A binder to this site on the DUF4476 domain-containing protein from Hymenobacter sp. CRA2 faced a problem of mixed chemistry. The target's loops presented the aromatic rings of F37 and F67 among the carboxylates of D36, D63 and D68, with R2 and R41 adding positive charge. Covering the rings meant also accommodating these charges and the backbone groups between them.

Target sequence: MRARSFDDQKVVLAKQALAETDINSEDLRRLLSGIDFDRGRLELAKFAYAHVADRHNFYRVYDVFTFDASVREMQQYIEQNRGA

Starting nanobody: QVQLVESGGGLVQAGGSLRLACIASGRTSDLNAMAWFRQAPGKEREFVAAIRLAGGIAYYGESVKGRFTISRDNAKNTVYLQMNRLKPEDTAVYFCAAILRGKNRLDSSERFDFWGQGTQVTVSS

This is the structural model for those sequences.
Amino acid sequence: MRARSFDDQKVVLAKQALAETDINSEDLRRLLSGIDFDRGRLELAKFAYAHVADRHNFYRVYDVFTFDASVREMQQYIEQNRGA
Amino acid sequence: QVQLVESGGGLVQAGGSLRLACIASGRTSDLNAMAWFRQAPGKEREFVAAIRLAGGIAYYGESVKGRFTISRDNAKNTVYLQMNRLKPEDTAVYFCAAILRGKNRLDSSERFDFWGQGTQVTVSS
């Protein structure tokens, strides 16, 4: 619990900071780099996507992920939330 | 300008152990991580394990987690793969690979910039 809560705490704080503001893709990339594991990165990236002011640059975020499977999960999230 | 040389492969009975080594030479300061991939006949290359050269954080493929350990010796630019409780399904050519700084997605073989020639591991039942 404590080891996982390290990322969980960072994600909670980042979500609180983003609730009332926008973020650009590069700043999101840096924020995600401070999270240790892809599970937390995915949670935050999915939440933050609605707050990204320059979504055409979002692809720059993908190299924060340690695993290609995480990139695919984020891409699926974006496709499902494109307003189909 | 990085050369990778693997050693330590061979024939072993199921349940046994082997230790692979990969020695990196050349411009190794440009590297982010080193990894092991494996390829059995007729199959695609599979991610086995990776280690970041800064900080030593290790990552494992699901099929080997808990049985294999990746480690490094900074002084000798060498990465090791300790393979325990080997199964016939582990039979493959094992490749050492290295990826440049600035890249990630360490489970994707297409991302890796430098490759060794491979070493055969055969696990008999």
């Amino acid at each position: 619990m404590r080891a996982r809560s390290f990322d969980d705490q960072k994600v909670v704080l980042a979500k609180q900071a983003l609730a009332e503001t926008d973020i650009n893709s590069e700043d999101l990339r840096r924020l995600l780099s401070g999270i240790d594991f892809d599970r937390g990165r995915l949670e935050l990236a999915k939440f933050a996507y609605a707050h990204v002011a320059d979504r055409h640059n979002f692809y720059r975020v993908y190299d924060v992920f340690t695993f290609d499977a995480s990139v695919r999960e984020m891409q699926q999230y974006i496709e499902q939330n494109r307003g189909a | 300008q990085v050369q990778l040389v693997e050693s330590g492969g061979g024939l072993v009975q199921a349940g046994g152990s082997l230790r692979l080594a990969c020695i990196a030479s050349g411009r190794t300061s440009d590297l982010n991580a080193m990894a092991w991939f494996r390829q059995a006949p007729g199959k695609e290359r599979e991610f086995v394990a990776a280690i970041r050269l800064a900080g030593g954080i290790a990552y494992y493929g699901e099929s080997v987690k808990g049985r294999f350990t990746i480690s490094r010796d900074n002084a000798k630019n060498t990465v090791y793969l300790q393979m325990n409780r080997l199964k016939p399904e582990d039979t493959a050519v094992y490749f050492c690979a290295a990826i440049l700084r600035g890249k990630n997605r360490l489970d994707s073989s297409e991302r890796f910039d430098f490759w060794g020639q491979g070493t055969q591991v055969t696990v008999s039942s």

All structures and binding changes described here were computed by a model, and none was measured in the laboratory. Residues are numbered sequentially along each chain, not by an antibody convention. Each mutant was built on and compared with the reference, the best design up to that point.

## Mutant 1: position 59

The first mutation was Y to F at position 59, in CDR2, where the tyrosine lay against target T66 and F67. It was predicted to be neutral and was not kept. The hydroxyl seemed dispensable at this stage, although the mutant's placement was uncertain.

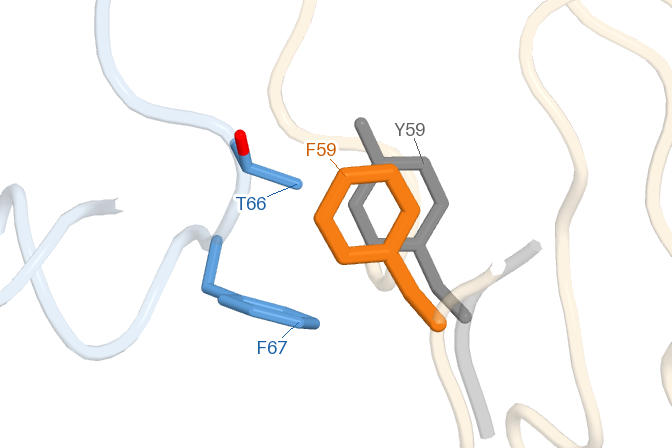
Y to F at position 59 beside T66 and F67, with the old side chain gray, the new one orange and target residues blue. Only one of the repeated predictions is pictured each time, with dashes for its possible hydrogen bonds; the description keeps to bonds found in a majority of the models.

## Mutant 2: positions 59 and 107

Y to F at position 59 was joined by D to Y at position 107, in CDR3. The aspartate touched target F67 and hydrogen-bonded to the backbone of target D68. Predicted binding was weaker, with no reliable geometry. Since the first mutation alone was neutral, suspicion fell on the second.

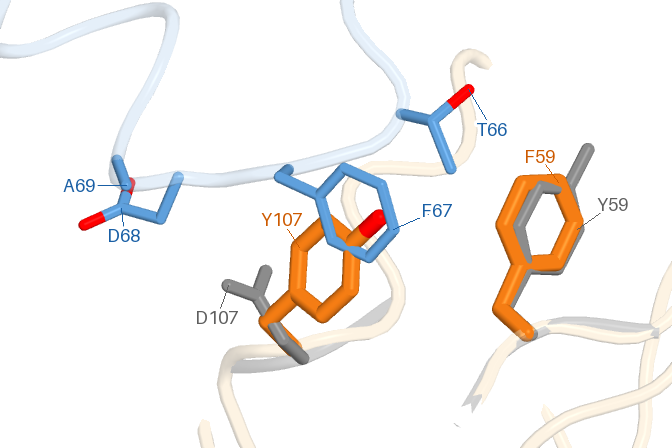
Y to F at 59 and D to Y at 107, overlaid on the earlier pose near target T66, F67 and D68.

## Mutant 3: position 111

R to S at position 111 removed a CDR3 salt bridge to target D63. Predicted affinity rose, and this became the reference. The serine made no lasting contact, but the interface shifted. Binder I57 met target D36, while binder Y59 and R105 gained hydrogen bonds to the backbones of target D36 and Y62, respectively. Some bonds to the target's V64 and F65 backbone were lost. The salt bridge may have held the nanobody in a poorer orientation.

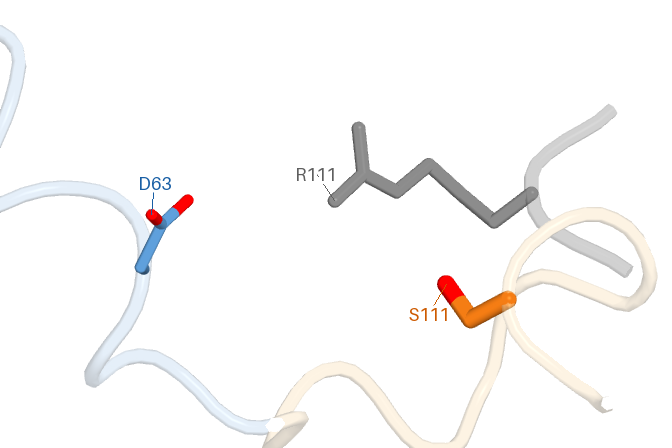
R to S at position 111, with target D63.

## Mutant 4: positions 105 and 107

R to E at position 105 accompanied D to I at position 107. The CDR3 arginine bonded to the target backbone at Y62 and F65, rested on F67 and formed a salt bridge with D68, whose backbone the aspartate held. The pair was predicted to destabilize the complex greatly, and no clear pose emerged. Charge reversal near target D68 was a plausible cause, but the mutations could not be separated.

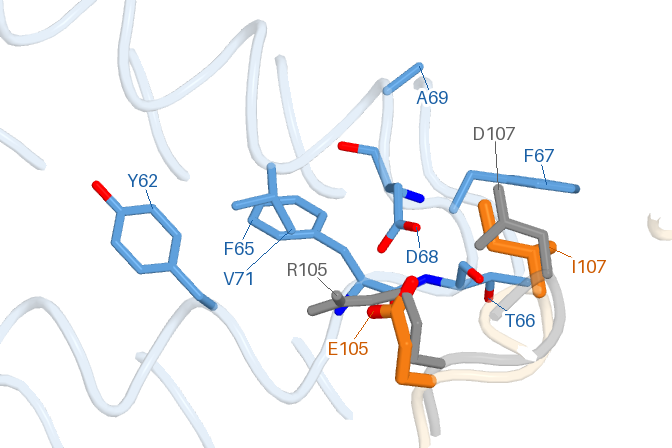
R to E at 105 and D to I at 107, overlaid on the earlier pose near target Y62, F65, F67 and D68.

## Mutant 5: position 107

D to I at position 107 was next made alone. The aspartate, while bonded to the backbone of target D68, sat close to that residue's like charge. Predicted affinity fell sharply, and the model could not place the binder with confidence. The hydrogen bond apparently outweighed any repulsion.

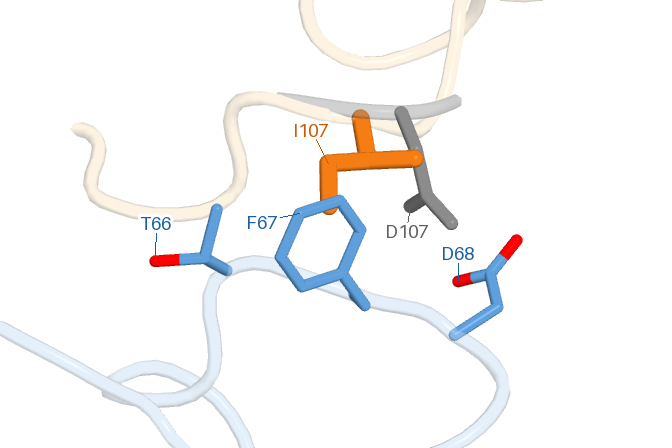
D to I at position 107, overlaid on the earlier pose near target F67 and D68.

## Mutant 6: positions 57 and 99

I to T at position 57 was paired with I to R at position 99. The former isoleucine, in CDR2, leaned on target D36 and F37; the latter, in CDR3, had no regular partner. The mutant was less likely to bind, by the model, and its pose was unresolved. Either polarity beside the target's ring or a disturbed CDR3 could have been responsible.

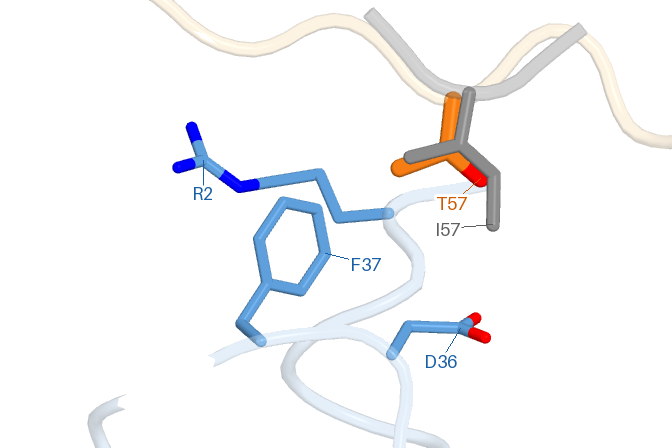
I to T at position 57, with target R2, D36 and F37.

## Mutant 7: position 107

D to L at position 107 replaced the aspartate beside target F67 and D68 with a hydrocarbon of similar shape. This was predicted to be strongly deleterious, leaving no dependable pose. Like tyrosine and isoleucine, leucine presumably could not stand in for a compact hydrogen-bond acceptor.

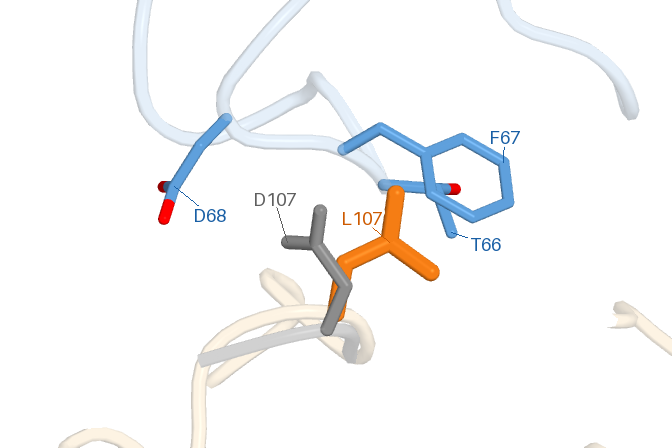
D to L at position 107, overlaid on the earlier pose near target F67 and D68.

## Mutant 8: position 105

R to K at position 105 kept the positive charge of a residue that engaged target Y62, F65, F67 and D68. Predicted binding was much weaker, and the docking was uncertain. Charge alone seemed insufficient: arginine's flat guanidinium can donate hydrogen bonds over a wider span than lysine's single amine.

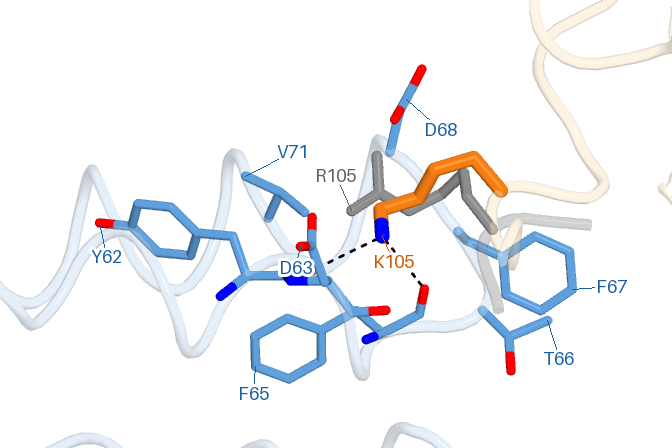
R to K at position 105, with target Y62, F65, F67 and D68.

## Mutant 9: position 106

L to Y at position 106 altered a CDR3 residue that touched target T66 and paired with it backbone to backbone. Predicted affinity was essentially unchanged, so the reference stood. Tyrosine preserved both contacts, and binder R52 gained a salt bridge to target D36. A main-chain bond probably depended little on the side chain.

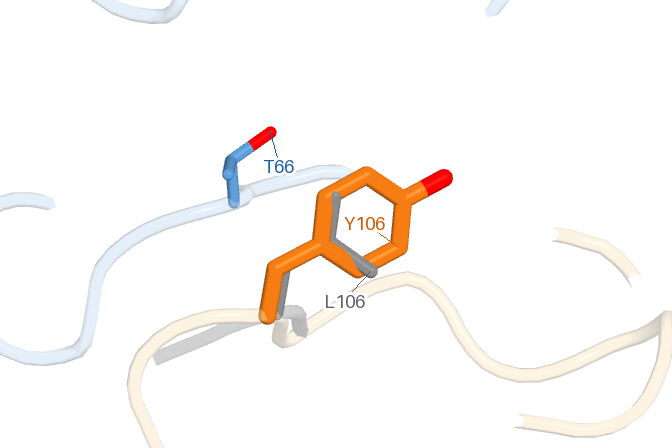
L to Y at position 106, with target T66.

## Mutant 10: position 57

I to V at position 57 trimmed one carbon from the side chain lying on target D36 and F37. The mutation was predicted to stabilize the complex and was carried forward. Valine touched the same two residues, so the contacts offered no explanation, though a smaller group may have fitted more easily.

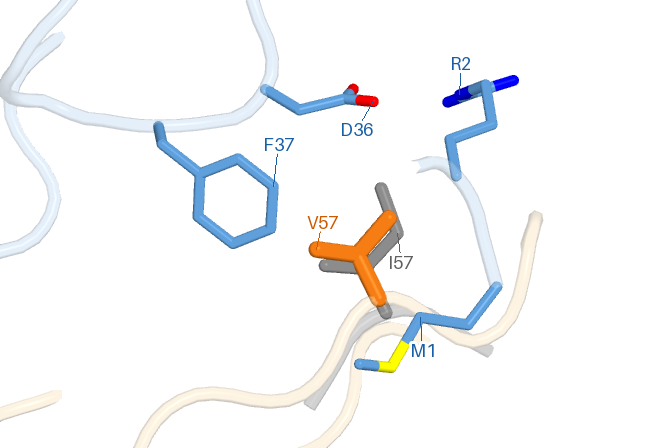
I to V at position 57, with target D36 and F37.

## Mutant 11: position 31

L to I at position 31 changed a CDR1 residue that had no persistent contact with the target. Predicted affinity fell. Isoleucine made no contact either; its branching next to the backbone may have affected the loop's shape.

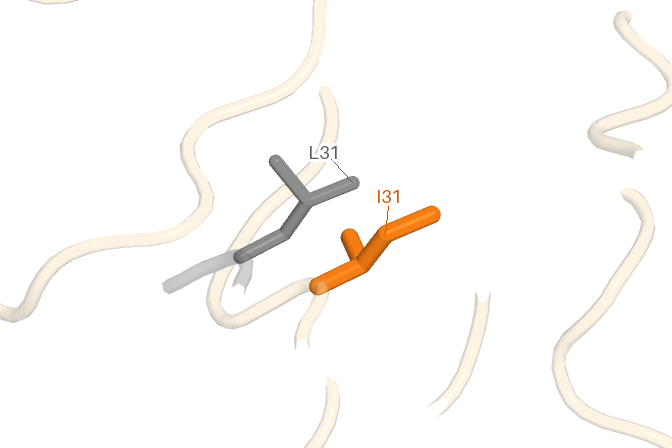
L to I at position 31, with no target residue near enough to draw.

## Mutant 12: positions 59 and 104

Y to K at position 59 came with N to S at position 104. The tyrosine covered target F37, T66 and F67 and bonded to the backbone of D36; the CDR3 asparagine bonded to the backbone of target D63. The mutant was far less likely to bind, by the model, and had no settled pose. Losing either the ring or the amide could have accounted for this.

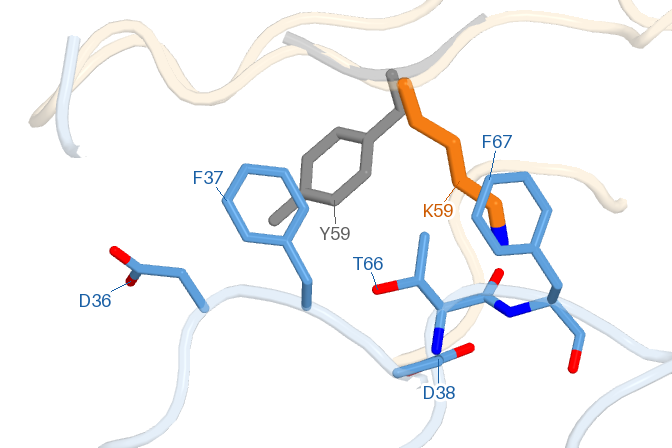
Y to K at position 59, overlaid on the earlier pose near target D36, F37, T66 and F67.

## Mutant 13: positions 52 and 105

R to K at position 52 was combined with R to K at position 105. The first arginine, in CDR2, lay near the like charge of target R41, and the second spanned target Y62, F65, F67 and D68. Predicted affinity dropped steeply, without a trustworthy pose. Lysine at 105 had been similarly costly alone, so little could be inferred about position 52.

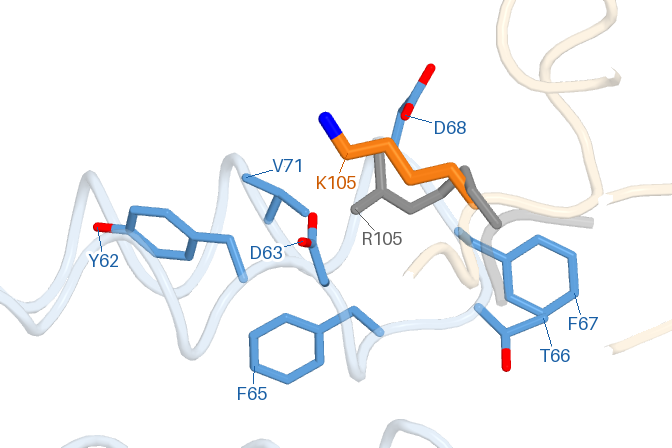
R to K at position 105, with target Y62, F65, F67 and D68.

## Mutant 14: position 55

G to F at position 55 put a ring where a CDR2 glycine had only grazed target M1. Predicted binding was about the same, and the mutation was not retained. The phenylalanine lay against target R2, a contact that seemingly added little by itself.

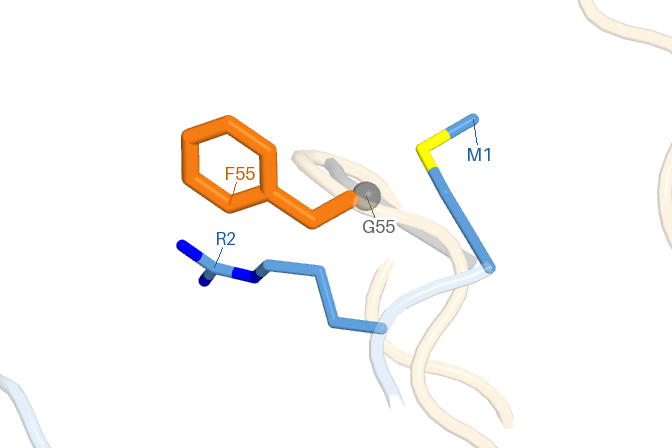
G to F at position 55, with target M1 and R2.

## Mutant 15: positions 54 and 55

A to D at position 54, a CDR2 site with no stable target contact, was made together with G to F at position 55, near target M1. The pair was predicted to be beneficial and became the reference. Phenylalanine again met target R2, while aspartate found no partner. Comparison with mutant 14 pointed to the aspartate, at least alongside the ring, perhaps through loop shape or distant attraction to the target's arginines.

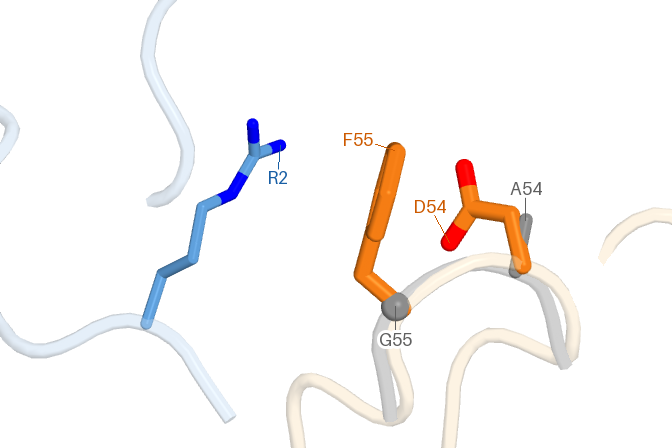
A to D at 54 and G to F at 55, with target R2.

## Mutant 16: position 31

L to I at position 31, still away from the target, was repeated on the new reference. Predicted binding was again weaker. Isoleucine remained out of contact, although binder N104 now touched target V64. The recurrence suggested an indirect role for leucine.

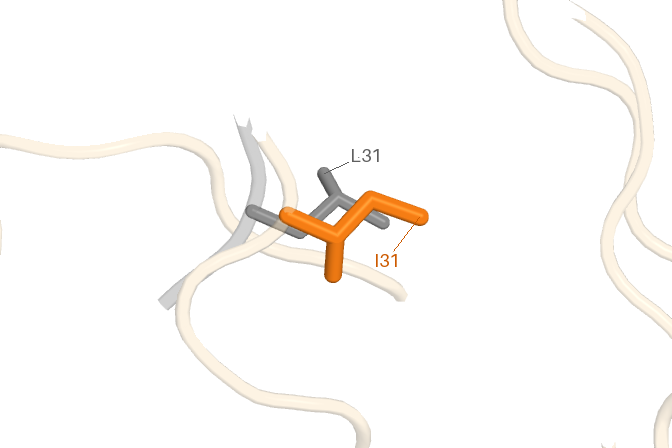
L to I at position 31, with no target residue close enough to show.

## Mutant 17: positions 57 and 110

V to I at position 57, against target D36 and F37, was paired with E to S at position 110, a CDR3 site without a steady partner. They were predicted to destabilize the complex. Isoleucine additionally reached target R2, and serine made no lasting contact. This agreed with the earlier preference for valine, though the serine may have contributed.

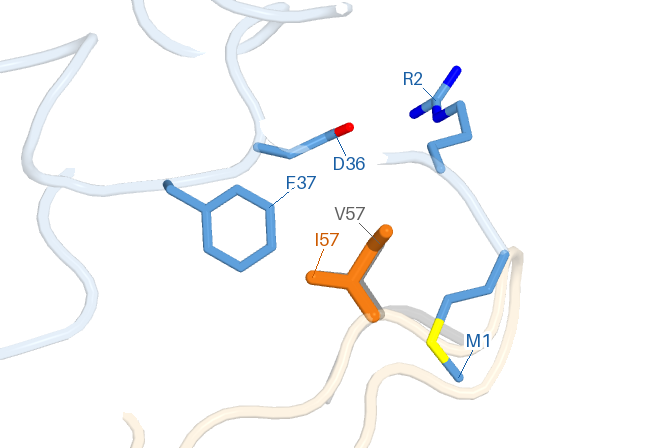
V to I at position 57, with target R2, D36 and F37.

## Mutant 18: position 55

F to D at position 55 exchanged the ring on target R2 for a carboxylate. Predicted affinity fell markedly, and no convincing pose was found. As glycine had served earlier, lost packing seemed an incomplete explanation; a second negative charge beside binder D54 may have been unfavorable.

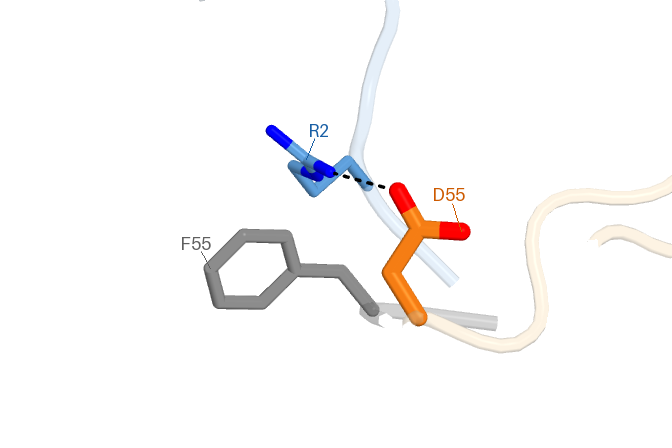
F to D at position 55, with target R2.

## Mutant 19: position 104

N to D at position 104 replaced the amide bonded to the backbone of target D63. The mutation was predicted to be highly deleterious, and the binder's placement was doubtful. Aspartate probably could not donate that bond, and would have brought like charges together.

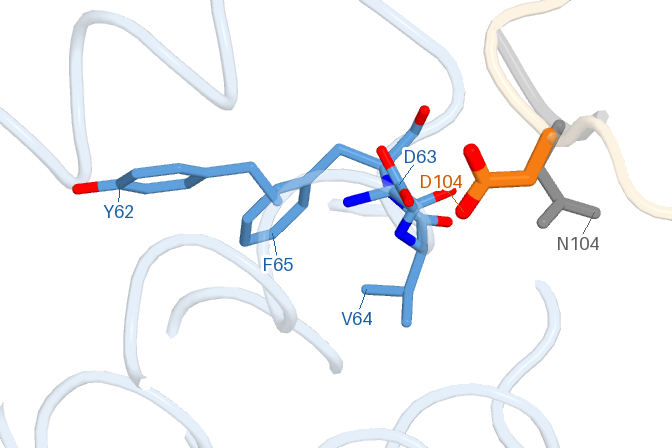
N to D at position 104, overlaid on the earlier pose near target D63, V64 and F65.

## What the site favored

The best design was mutant 15, carrying A to D at position 54, G to F at 55, I to V at 57 and R to S at 111. Its predicted binding was far stronger than that of the starting nanobody, with moderate confidence in the modelled interface.

Final nanobody: QVQLVESGGGLVQAGGSLRLACIASGRTSDLNAMAWFRQAPGKEREFVAAIRLDFGVAYYGESVKGRFTISRDNAKNTVYLQMNRLKPEDTAVYFCAAILRGKNRLDSSESFDFWGQGTQVTVSS

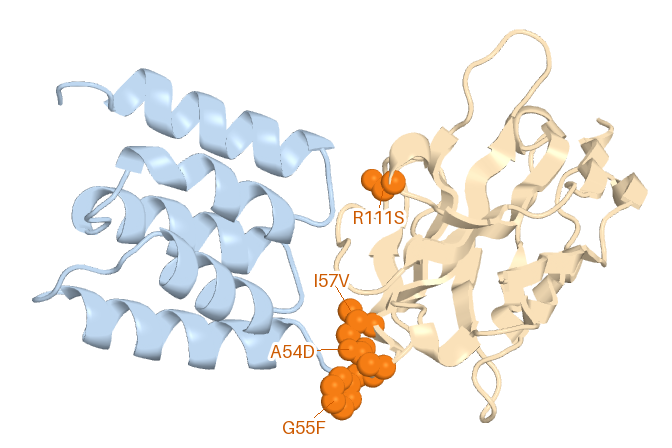
The final complex, with the target pale blue, the binder pale orange and side chains that differ from the start as orange spheres.

The predictions favored precise hydrogen bonding from CDR3 to the target's Y62 to D68 stretch: an amide at binder position 104, arginine at 105 and aspartate at 107. Position 106 contributed its backbone and accepted leucine or tyrosine. Around target F37 and F67, they favored a small hydrophobic valine at 57 and an aromatic ring at 59, with framework F47 also resting on target F67. At the margins, the preferred choices were aspartate at 54 with phenylalanine at 55, serine at 111 and leucine at 31.

The choices to avoid, by the model, were acids at 55 or 104, lysine at 105, hydrophobic residues at 107 and isoleucine at 31. Satisfying the target's backbone appeared to matter more than pairing every one of its charges.